Engineer: The target is a HEAT repeat protein from Eubacteriales, and its site mixes exposed hydrophobic side chains with many acidic ones. How does a 66-residue minibinder cover the former without paying too much to strip water from the latter?
Target sequence: MNKEFAVNFLKKYQPMPSDNILSEELINQYDLVRKYFLNNPDEECIPLLLNSFGEYDGMGVYQLLEDVLLKFKHDKVVVHLKQSLKNKYNGVRYWSAQIASSFPDEVLINPLEELLYSPQQDIRLAAISALSSIDDGKVIKIIVNHLNNEKDSDAVEFINMVLEDLSNK
Starting binder: MRFRREDFEGLSQEQLLVLYEEAREAADKAKSPLRKAMLGYILRKLERMFANPETAIKKLERLLER

Predicted complex (target, then binder):
């Protein structure tokens, strides 16, 4: 495995296929690319990885990508997270929101707030969780305003749990 | 479910690692988006409580490695 092969692999899969058509062979190759950049950090991989996520879990591999991104300085990741949170693909938005929880930054508030309008419950919950990590006076108001419009009873339960936790800070 | 900071205060780093691993395993097995989100939120809270998260994760990995 070398950089040229790993970069070309990621460029081909922007994003990876959804789990329902994802092969074991393809996700195993993606995992080798993840391991390559984990051991050979290169900033070129940041936007490529962030925009690579297919829909759902990638057979448990997608959750491991955060460790690669944590190799880089905060500002180097955040600039690309701001973009990938606005991606048209559900998998990219979902995993970008999950990763955003480890890179709290006020510049991510607006793209995360936009995810609260997603028709997908899991994306809305991921956005609430990521917003809750940002130490900014606007966050509680944004979450409360969304709670007033949230119609899913499970989402309401999660949001109330988050707001209760934030009130104890 | 209600989370309070004092629920985790006074726990040793080893006790926090056990709770972290149990929550991670539960999250991996969770079927519903709600349960995944709640467990994920708890995991993030536990990560912030470790004095050195990278060291704590490495200690857990060593304990589980065979």
């Amino acid at each position: 495995m070398n950089k040229e092969f790993a970069v070309n692999f990621l460029k081909k899969y922007q994003p990876m296929p959804s789990d329902n058509i994802l092969s074991e062979e393809l996700i195993n190759q993606y995992d080798l690319v993840r391991k390559y950049f984990l051991n050979n950090p290169d900033e070129e991989c940041i936007p490529l990885l962030l925009n690579s996520f297919g829909e759902y879990d990638g057979m448990g591999v997608y959750q491991l990508l955060e460790d690669v991104l944590l190799k880089f300085k905060h500002d180097k990741v955040v600039v690309h997270l701001k973009q990938s949170l606005k991606n048209k693909y559900n998998g990219v938005r979902y995993w970008s929101a999950q990763i955003a929880s480890s890179f709290p930054d006020e510049v991510l508030i607006n793209p995360l707030e936009e995810l609260l309008y997603s028709p997908q419950q899991d994306i809305r919950l991921a956005a609430i969780s990521a917003l809750s990590s940002i130490d900014d006076g606007k966050v509680i108001k944004i979450i409360v305003n969304h709670l007033n419009n949230e119609k899913d009873s499970d989402a309401v339960e999660f949001i109330n749990m988050v707001l209760e936790d934030l009130s104890n800070k | 479910m209600r989370f309070r900071r004092e629920d985790f205060e006074g726990l040793s780093q080893e006790q926090l690692l056990v709770l972290y691993e149990e929550a991670r395993e539960a999250a991996d097995k969770a079927k519903s988006p709600l349960r995944k989100a709640m467990l994920g939120y708890i995991l993030r809270k536990l990560e912030r409580m470790f004095a050195n998260p990278e060291t704590a994760i490495k200690k857990l990995e060593r304990l589980l490695e065979r």

Analyst: Every structure and outcome here is computed rather than measured, with changes in binding read from how a structure prediction model rates each variant's interface. The starting design, our first baseline, lays its second helix across target Phe158 and Met161, with charged contacts nearby.

Engineer: The first trial is Met38Ile/Arg44Val. What do those binder residues touch?

Analyst: Met38 rests on target Glu157, Phe158 and Met161. Arg44 forms a salt bridge with Glu66, hydrogen-bonds to Ser102 and the Gln98 backbone, and lies against Ser101. The variant scores below the baseline and has no reliable placement. Valine cannot replace those polar bonds, but either mutation could be responsible.

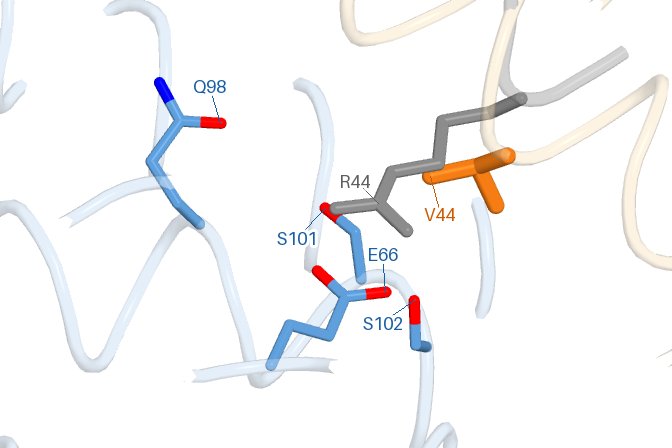
Arg44Val near target Glu66, Gln98, Ser101 and Ser102, with the old side chain gray, the new one orange and target residues blue. Each close-up shows one of several predicted models, with close polar atoms joined by dashes; the text counts only contacts that most of the models share.

Engineer: What about Arg24Ser/Pro33Glu?

Analyst: Arg24, in the first helix, has no lasting contact, while Pro33, in the second, grazes target Gln121, Asp122 and Leu125. The pair is predicted to be very harmful, leaving the docking uncertain. Glutamate may be repelled by Asp122, though losing Arg24 could also matter.

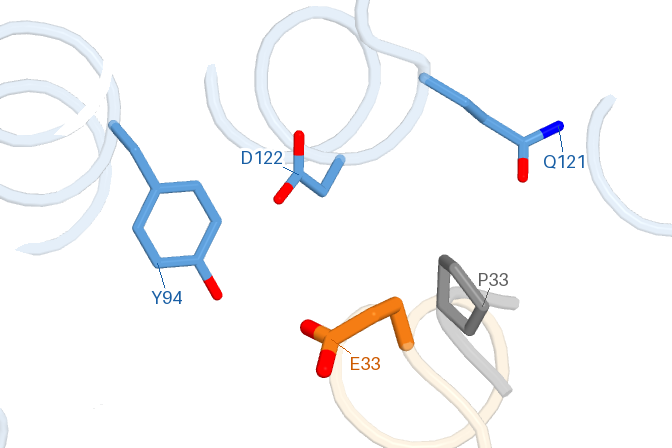
Pro33Glu with target Tyr94, Gln121 and Asp122.

Engineer: And Phe3Ile/Leu34Lys?

Analyst: Phe3 sits in the opening loop without a regular partner, and Leu34, in the second helix, leans on target Asp154 and Phe158. The result is about level with the baseline. Ile3 brushes Met161, and Lys34 forms salt bridges with Asp154 and Glu157, perhaps making up for the lost packing on Phe158. Neither mutation is kept.

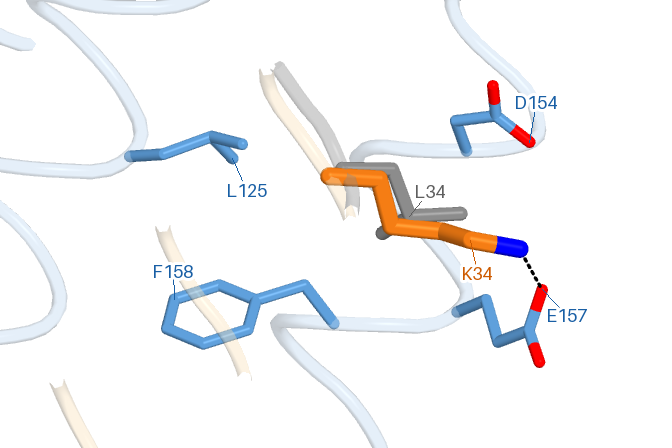
Leu34Lys with target Leu125, Asp154, Glu157 and Phe158.

Engineer: How does Asp28Glu/Leu34Phe fare?

Analyst: Asp28, in the first helix, just reaches target Gln63, and Leu34 has its contacts with Asp154 and Phe158. This is expected to reduce affinity, and no dependable pose emerges. A rigid ring may fit poorly beside the acids, but its effect cannot be separated from that of Glu28.

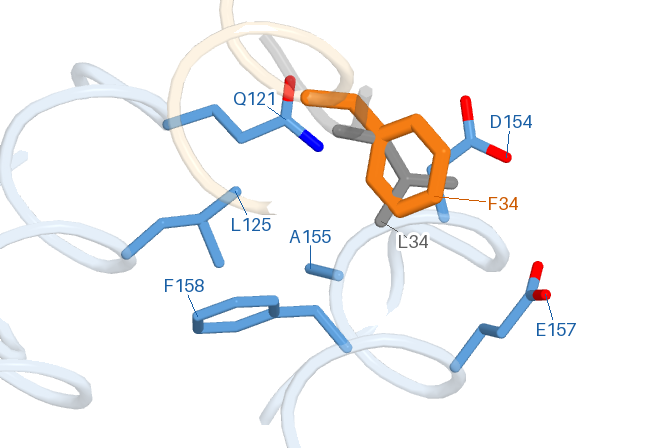
Leu34Phe near target Asp154, Glu157 and Phe158.

Engineer: What happens with Met1Gln/Phe3Val?

Analyst: Neither loop residue holds on to the target, and replacing them is predicted to be harmless, with no gain. Gln1 skims target Glu157 and Val3 stays free, so these side chains seem to contribute little.

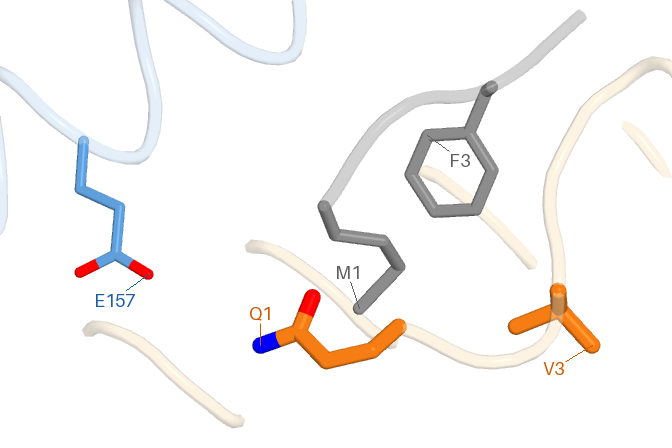
Met1Gln/Phe3Val near target Glu157, with the old binder overlaid on the new pose.

Engineer: And Pro33Trp/Tyr41Lys?

Analyst: Pro33 only skirts the target, whereas Tyr41, in the second helix, packs against target Phe158, Met161, Val162 and Asp165 and hydrogen-bonds to that aspartate. The variant scores far below the baseline, without a trustworthy pose. Losing the ring is a plausible cause, though the bulky tryptophan may contribute.

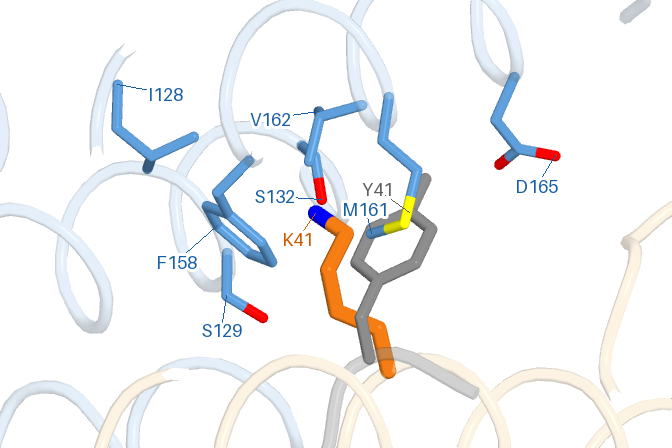
Tyr41Lys overlaid on the earlier pose, near target Phe158, Met161, Val162 and Asp165.

Engineer: What does Tyr41Asn do alone?

Analyst: It replaces the same ring and its bond to Asp165, and is expected to reduce affinity sharply. The binder finds no convincing position. This isolates Tyr41: a short amide probably cannot cover the hydrophobic patch while reaching the acid at its edge.

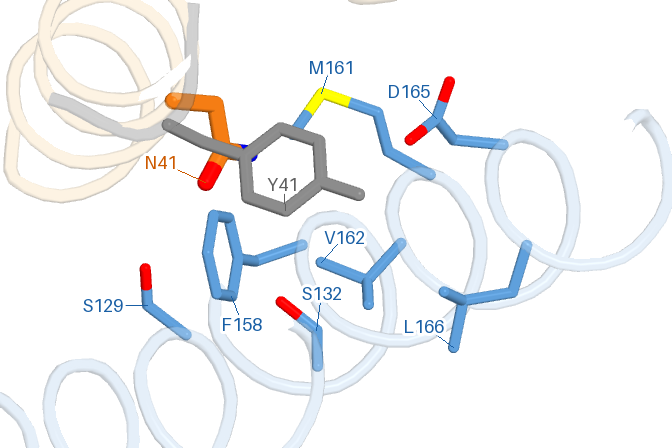
Tyr41Asn overlaid on the earlier pose, near target Phe158, Met161, Val162 and Asp165.

Engineer: How about Arg2Lys/Arg44Lys?

Analyst: Arg2 has no stable partner, and Arg44 engages target Glu66, Gln98, Ser101 and Ser102. The pair scores about the same as the baseline and is not adopted. Lys2 remains free. Lys44 loses the Gln98 backbone bond but keeps the rest, suggesting that a long, positive side chain suffices.

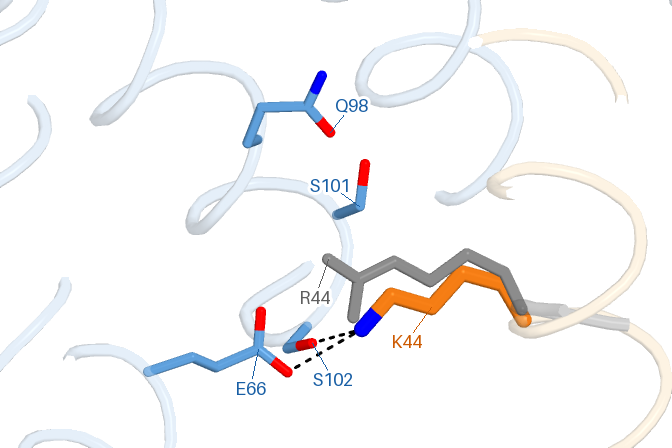
Arg44Lys with target Glu66, Gln98, Ser101 and Ser102.

Engineer: What about Leu34Asp?

Analyst: Leu34 lies on target Asp154 and Phe158, and this mutation is predicted to be very harmful. With the pose unresolved, I can only infer that it sacrifices packing and brings a negative charge up to Asp154 and Glu157.

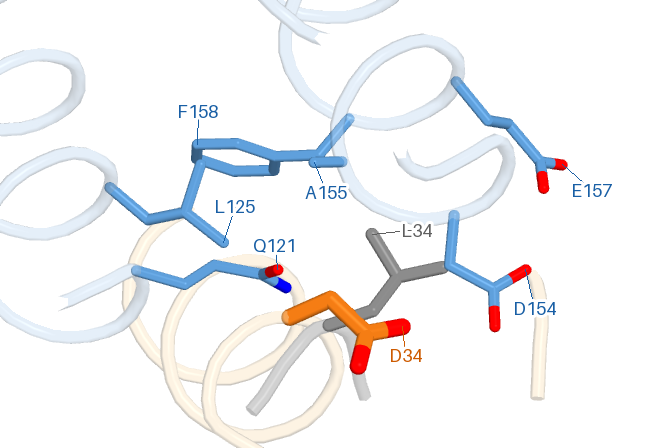
Leu34Asp near target Asp154, Glu157 and Phe158.

Engineer: And Arg44Asn?

Analyst: Arg44 reaches target Glu66 and the polar groups around Ser101. The variant scores below the baseline and cannot be placed with confidence. Asparagine is short and neutral, so, like the valine and lysine trials, this points to a need for reach and positive charge.

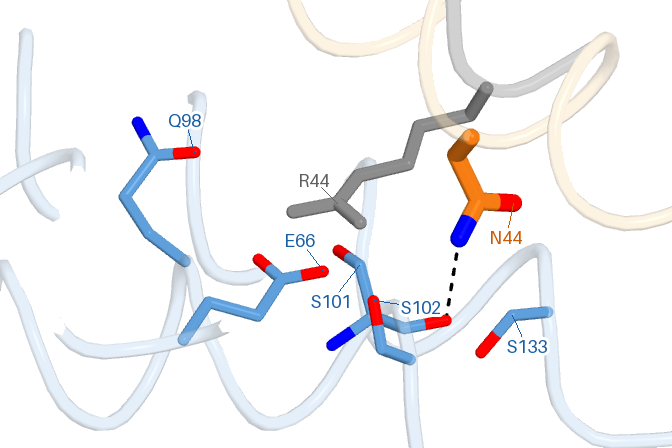
Arg44Asn near target Glu66, Gln98, Ser101 and Ser102.

Engineer: Where does Leu34Arg land?

Analyst: It replaces the leucine against target Asp154 and Phe158, and is expected to reduce affinity. No firm pose is available to explain why. Since lysine is tolerated, positive charge is apparently not enough; arginine's broad, flat tip may fit less well.

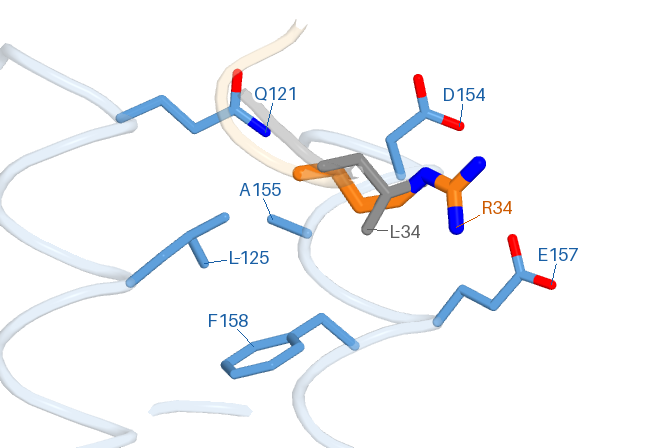
Leu34Arg near target Asp154, Glu157 and Phe158.

Engineer: What about Arg2Gln?

Analyst: Arg2 makes no persistent contact from its loop, and the mutation is predicted to be harmless but no improvement. Gln2 glances off target Glu164, so the charge seems dispensable here. The starting design remains the baseline.

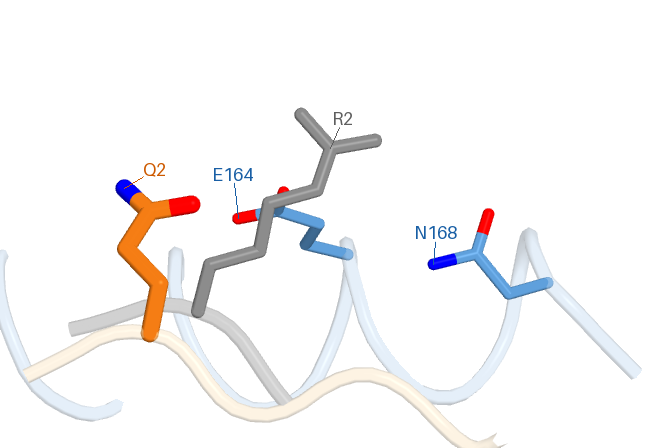
Arg2Gln with target Glu164 and Asn168.

Engineer: How does Leu34Lys/Gly40Arg compare?

Analyst: Leu34 meets target Asp154 and Phe158, while Gly40, in the same helix, has no consistent contact. The pair scores above the baseline, and both mutations are carried forward. Lys34 again pairs with Asp154 and Glu157. Arg40 hydrogen-bonds to Gln63 and lies along Trp95 and Gln98. Elsewhere, binder Arg24 gains packing on Gln63 and a salt bridge with Asp67, although binder Asp28 comes close to the similarly charged Asp57. The earlier Lys34 variant made no headway, so Arg40 filling unused space is a reasonable explanation, but it is never tested alone.

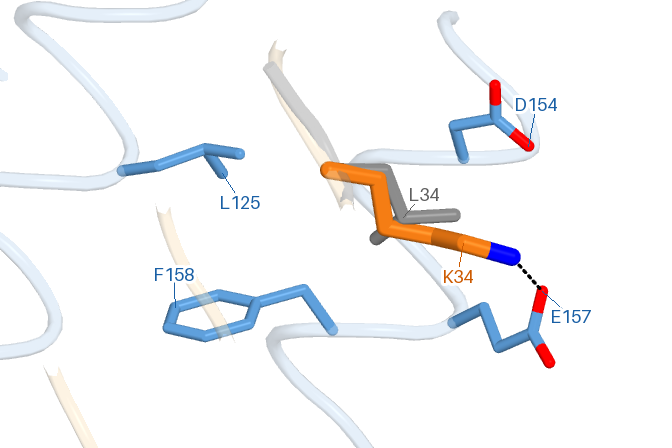
Leu34Lys with target Leu125, Asp154, Glu157 and Phe158.

Engineer: What does Glu47Arg do on that baseline?

Analyst: Glu47, in the second helix, hydrogen-bonds to target Ser102 but sits near the negative Glu66. The mutation is expected to enhance affinity and joins the baseline. Arg47 forms salt bridges with Glu66 and Asp67 and rests on Leu70, probably turning repulsion into attraction. Binder Leu64 also meets the target's own Leu64, while Arg44 loses its bond to Ser102.

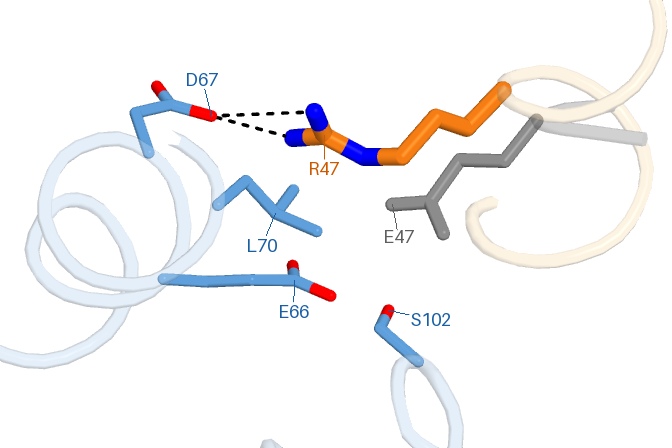
Glu47Arg with target Glu66, Asp67, Leu70 and Ser102.

Engineer: And Arg5Ile/Arg48His?

Analyst: In this baseline, loop residue Arg5 has no settled contact, and Arg48, in the second helix, hydrogen-bonds to the backbone of target Ser101. The pair is predicted to be harmful. Neither new residue engages the target, and the Leu64 packing disappears. Histidine may be too short for the backbone bond, though Ile5 could share the blame.

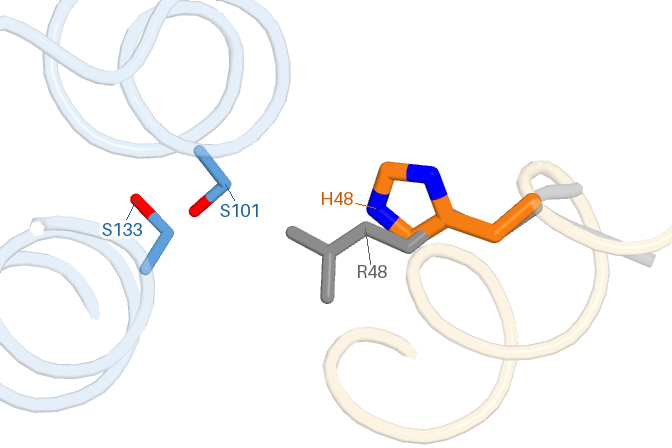
Arg48His with target Ser101 and Ser133.

Engineer: What about Arg48Tyr/Ile57Leu?

Analyst: Arg48 has that bond to Ser101, and Ile57, in the third helix, presses on target Asp67. The variant scores below the baseline. Tyr48 preserves the backbone bond, but Leu57 loses touch, and binder Glu61 loses its salt bridge with target Arg34, its packing on Leu38 and its unfavorable approach to Asp67. The third helix may have shifted, or the charge at 48 may matter; this trial cannot separate them.

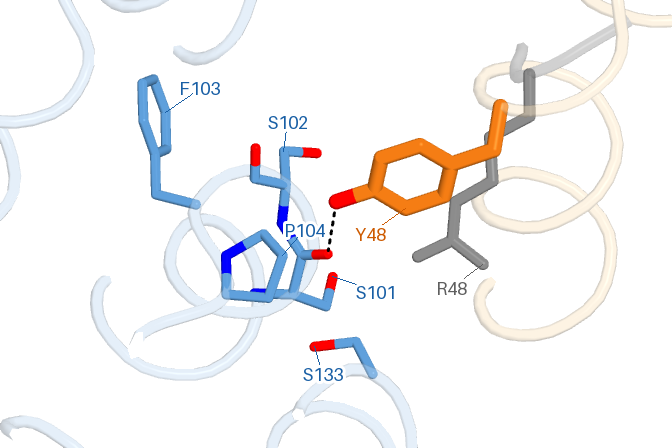
Arg48Tyr near target Ser101, Ser102 and Ser133.

Engineer: And Arg4Ser?

Analyst: Arg4 sits in the opening loop with no sustained target contact. The mutation is expected to reduce affinity. Ser4 has no partner either, yet binder Ile57 leaves target Asp67, and Glu61 leaves Arg34 and Leu38. Local contacts do not explain this; Arg4 may support the binder's fold or overall charge.

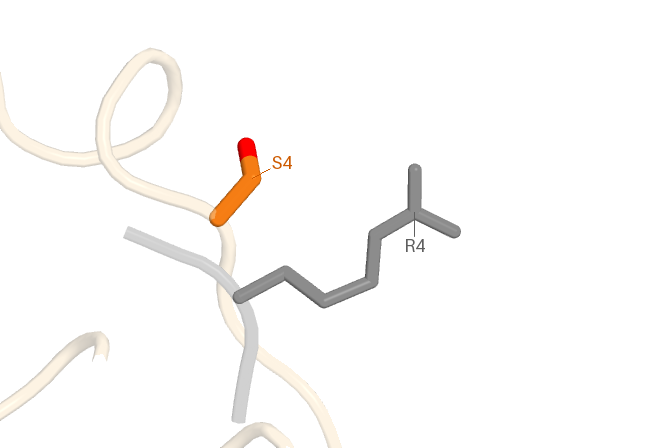
Arg4Ser, with the old binder overlaid on the new pose and no target residue near enough to draw.

Engineer: Which design comes out best overall?

Analyst: Leu34Lys/Gly40Arg/Glu47Arg, which scores far above the start and has a confidently predicted interface.
Final binder: MRFRREDFEGLSQEQLLVLYEEAREAADKAKSPKRKAMLRYILRKLRRMFANPETAIKKLERLLER

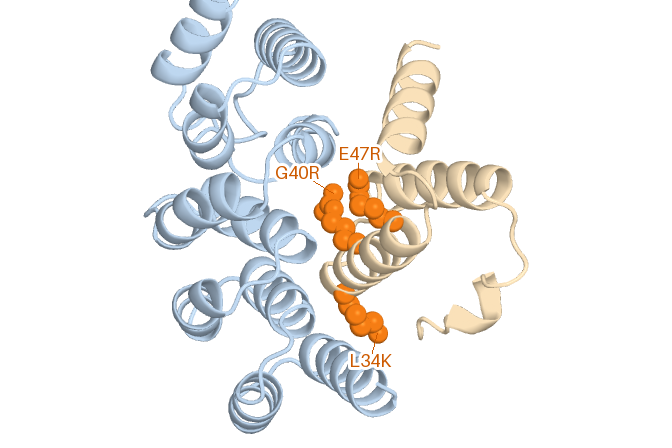
The final complex, with the target pale blue, the binder pale orange and the mutated side chains as orange spheres.

Engineer: So what does this target want from a binder?

Analyst: The predictions favor a helix with a hydrophobic center and long, positive side chains around it. Tyr41 covers target Phe158, Met161 and Val162 and bonds to Asp165, with Ala37 and Met38 packing alongside. Arginine at 47 faces Glu66 and Asp67, and arginine or lysine suits 44, near Gln98 and Ser101. The best design also combines Arg40 against Trp95 with Lys34 beside Asp154 and Glu157, and retains Arg24, Lys45, Arg48 and the third helix's contacts.

They disfavor acids at 34 or 47, arginine at 34, and short side chains at 41 or 44. The first three positions look tolerant, but Arg4 cautions against assuming that a residue without target contacts is free to change.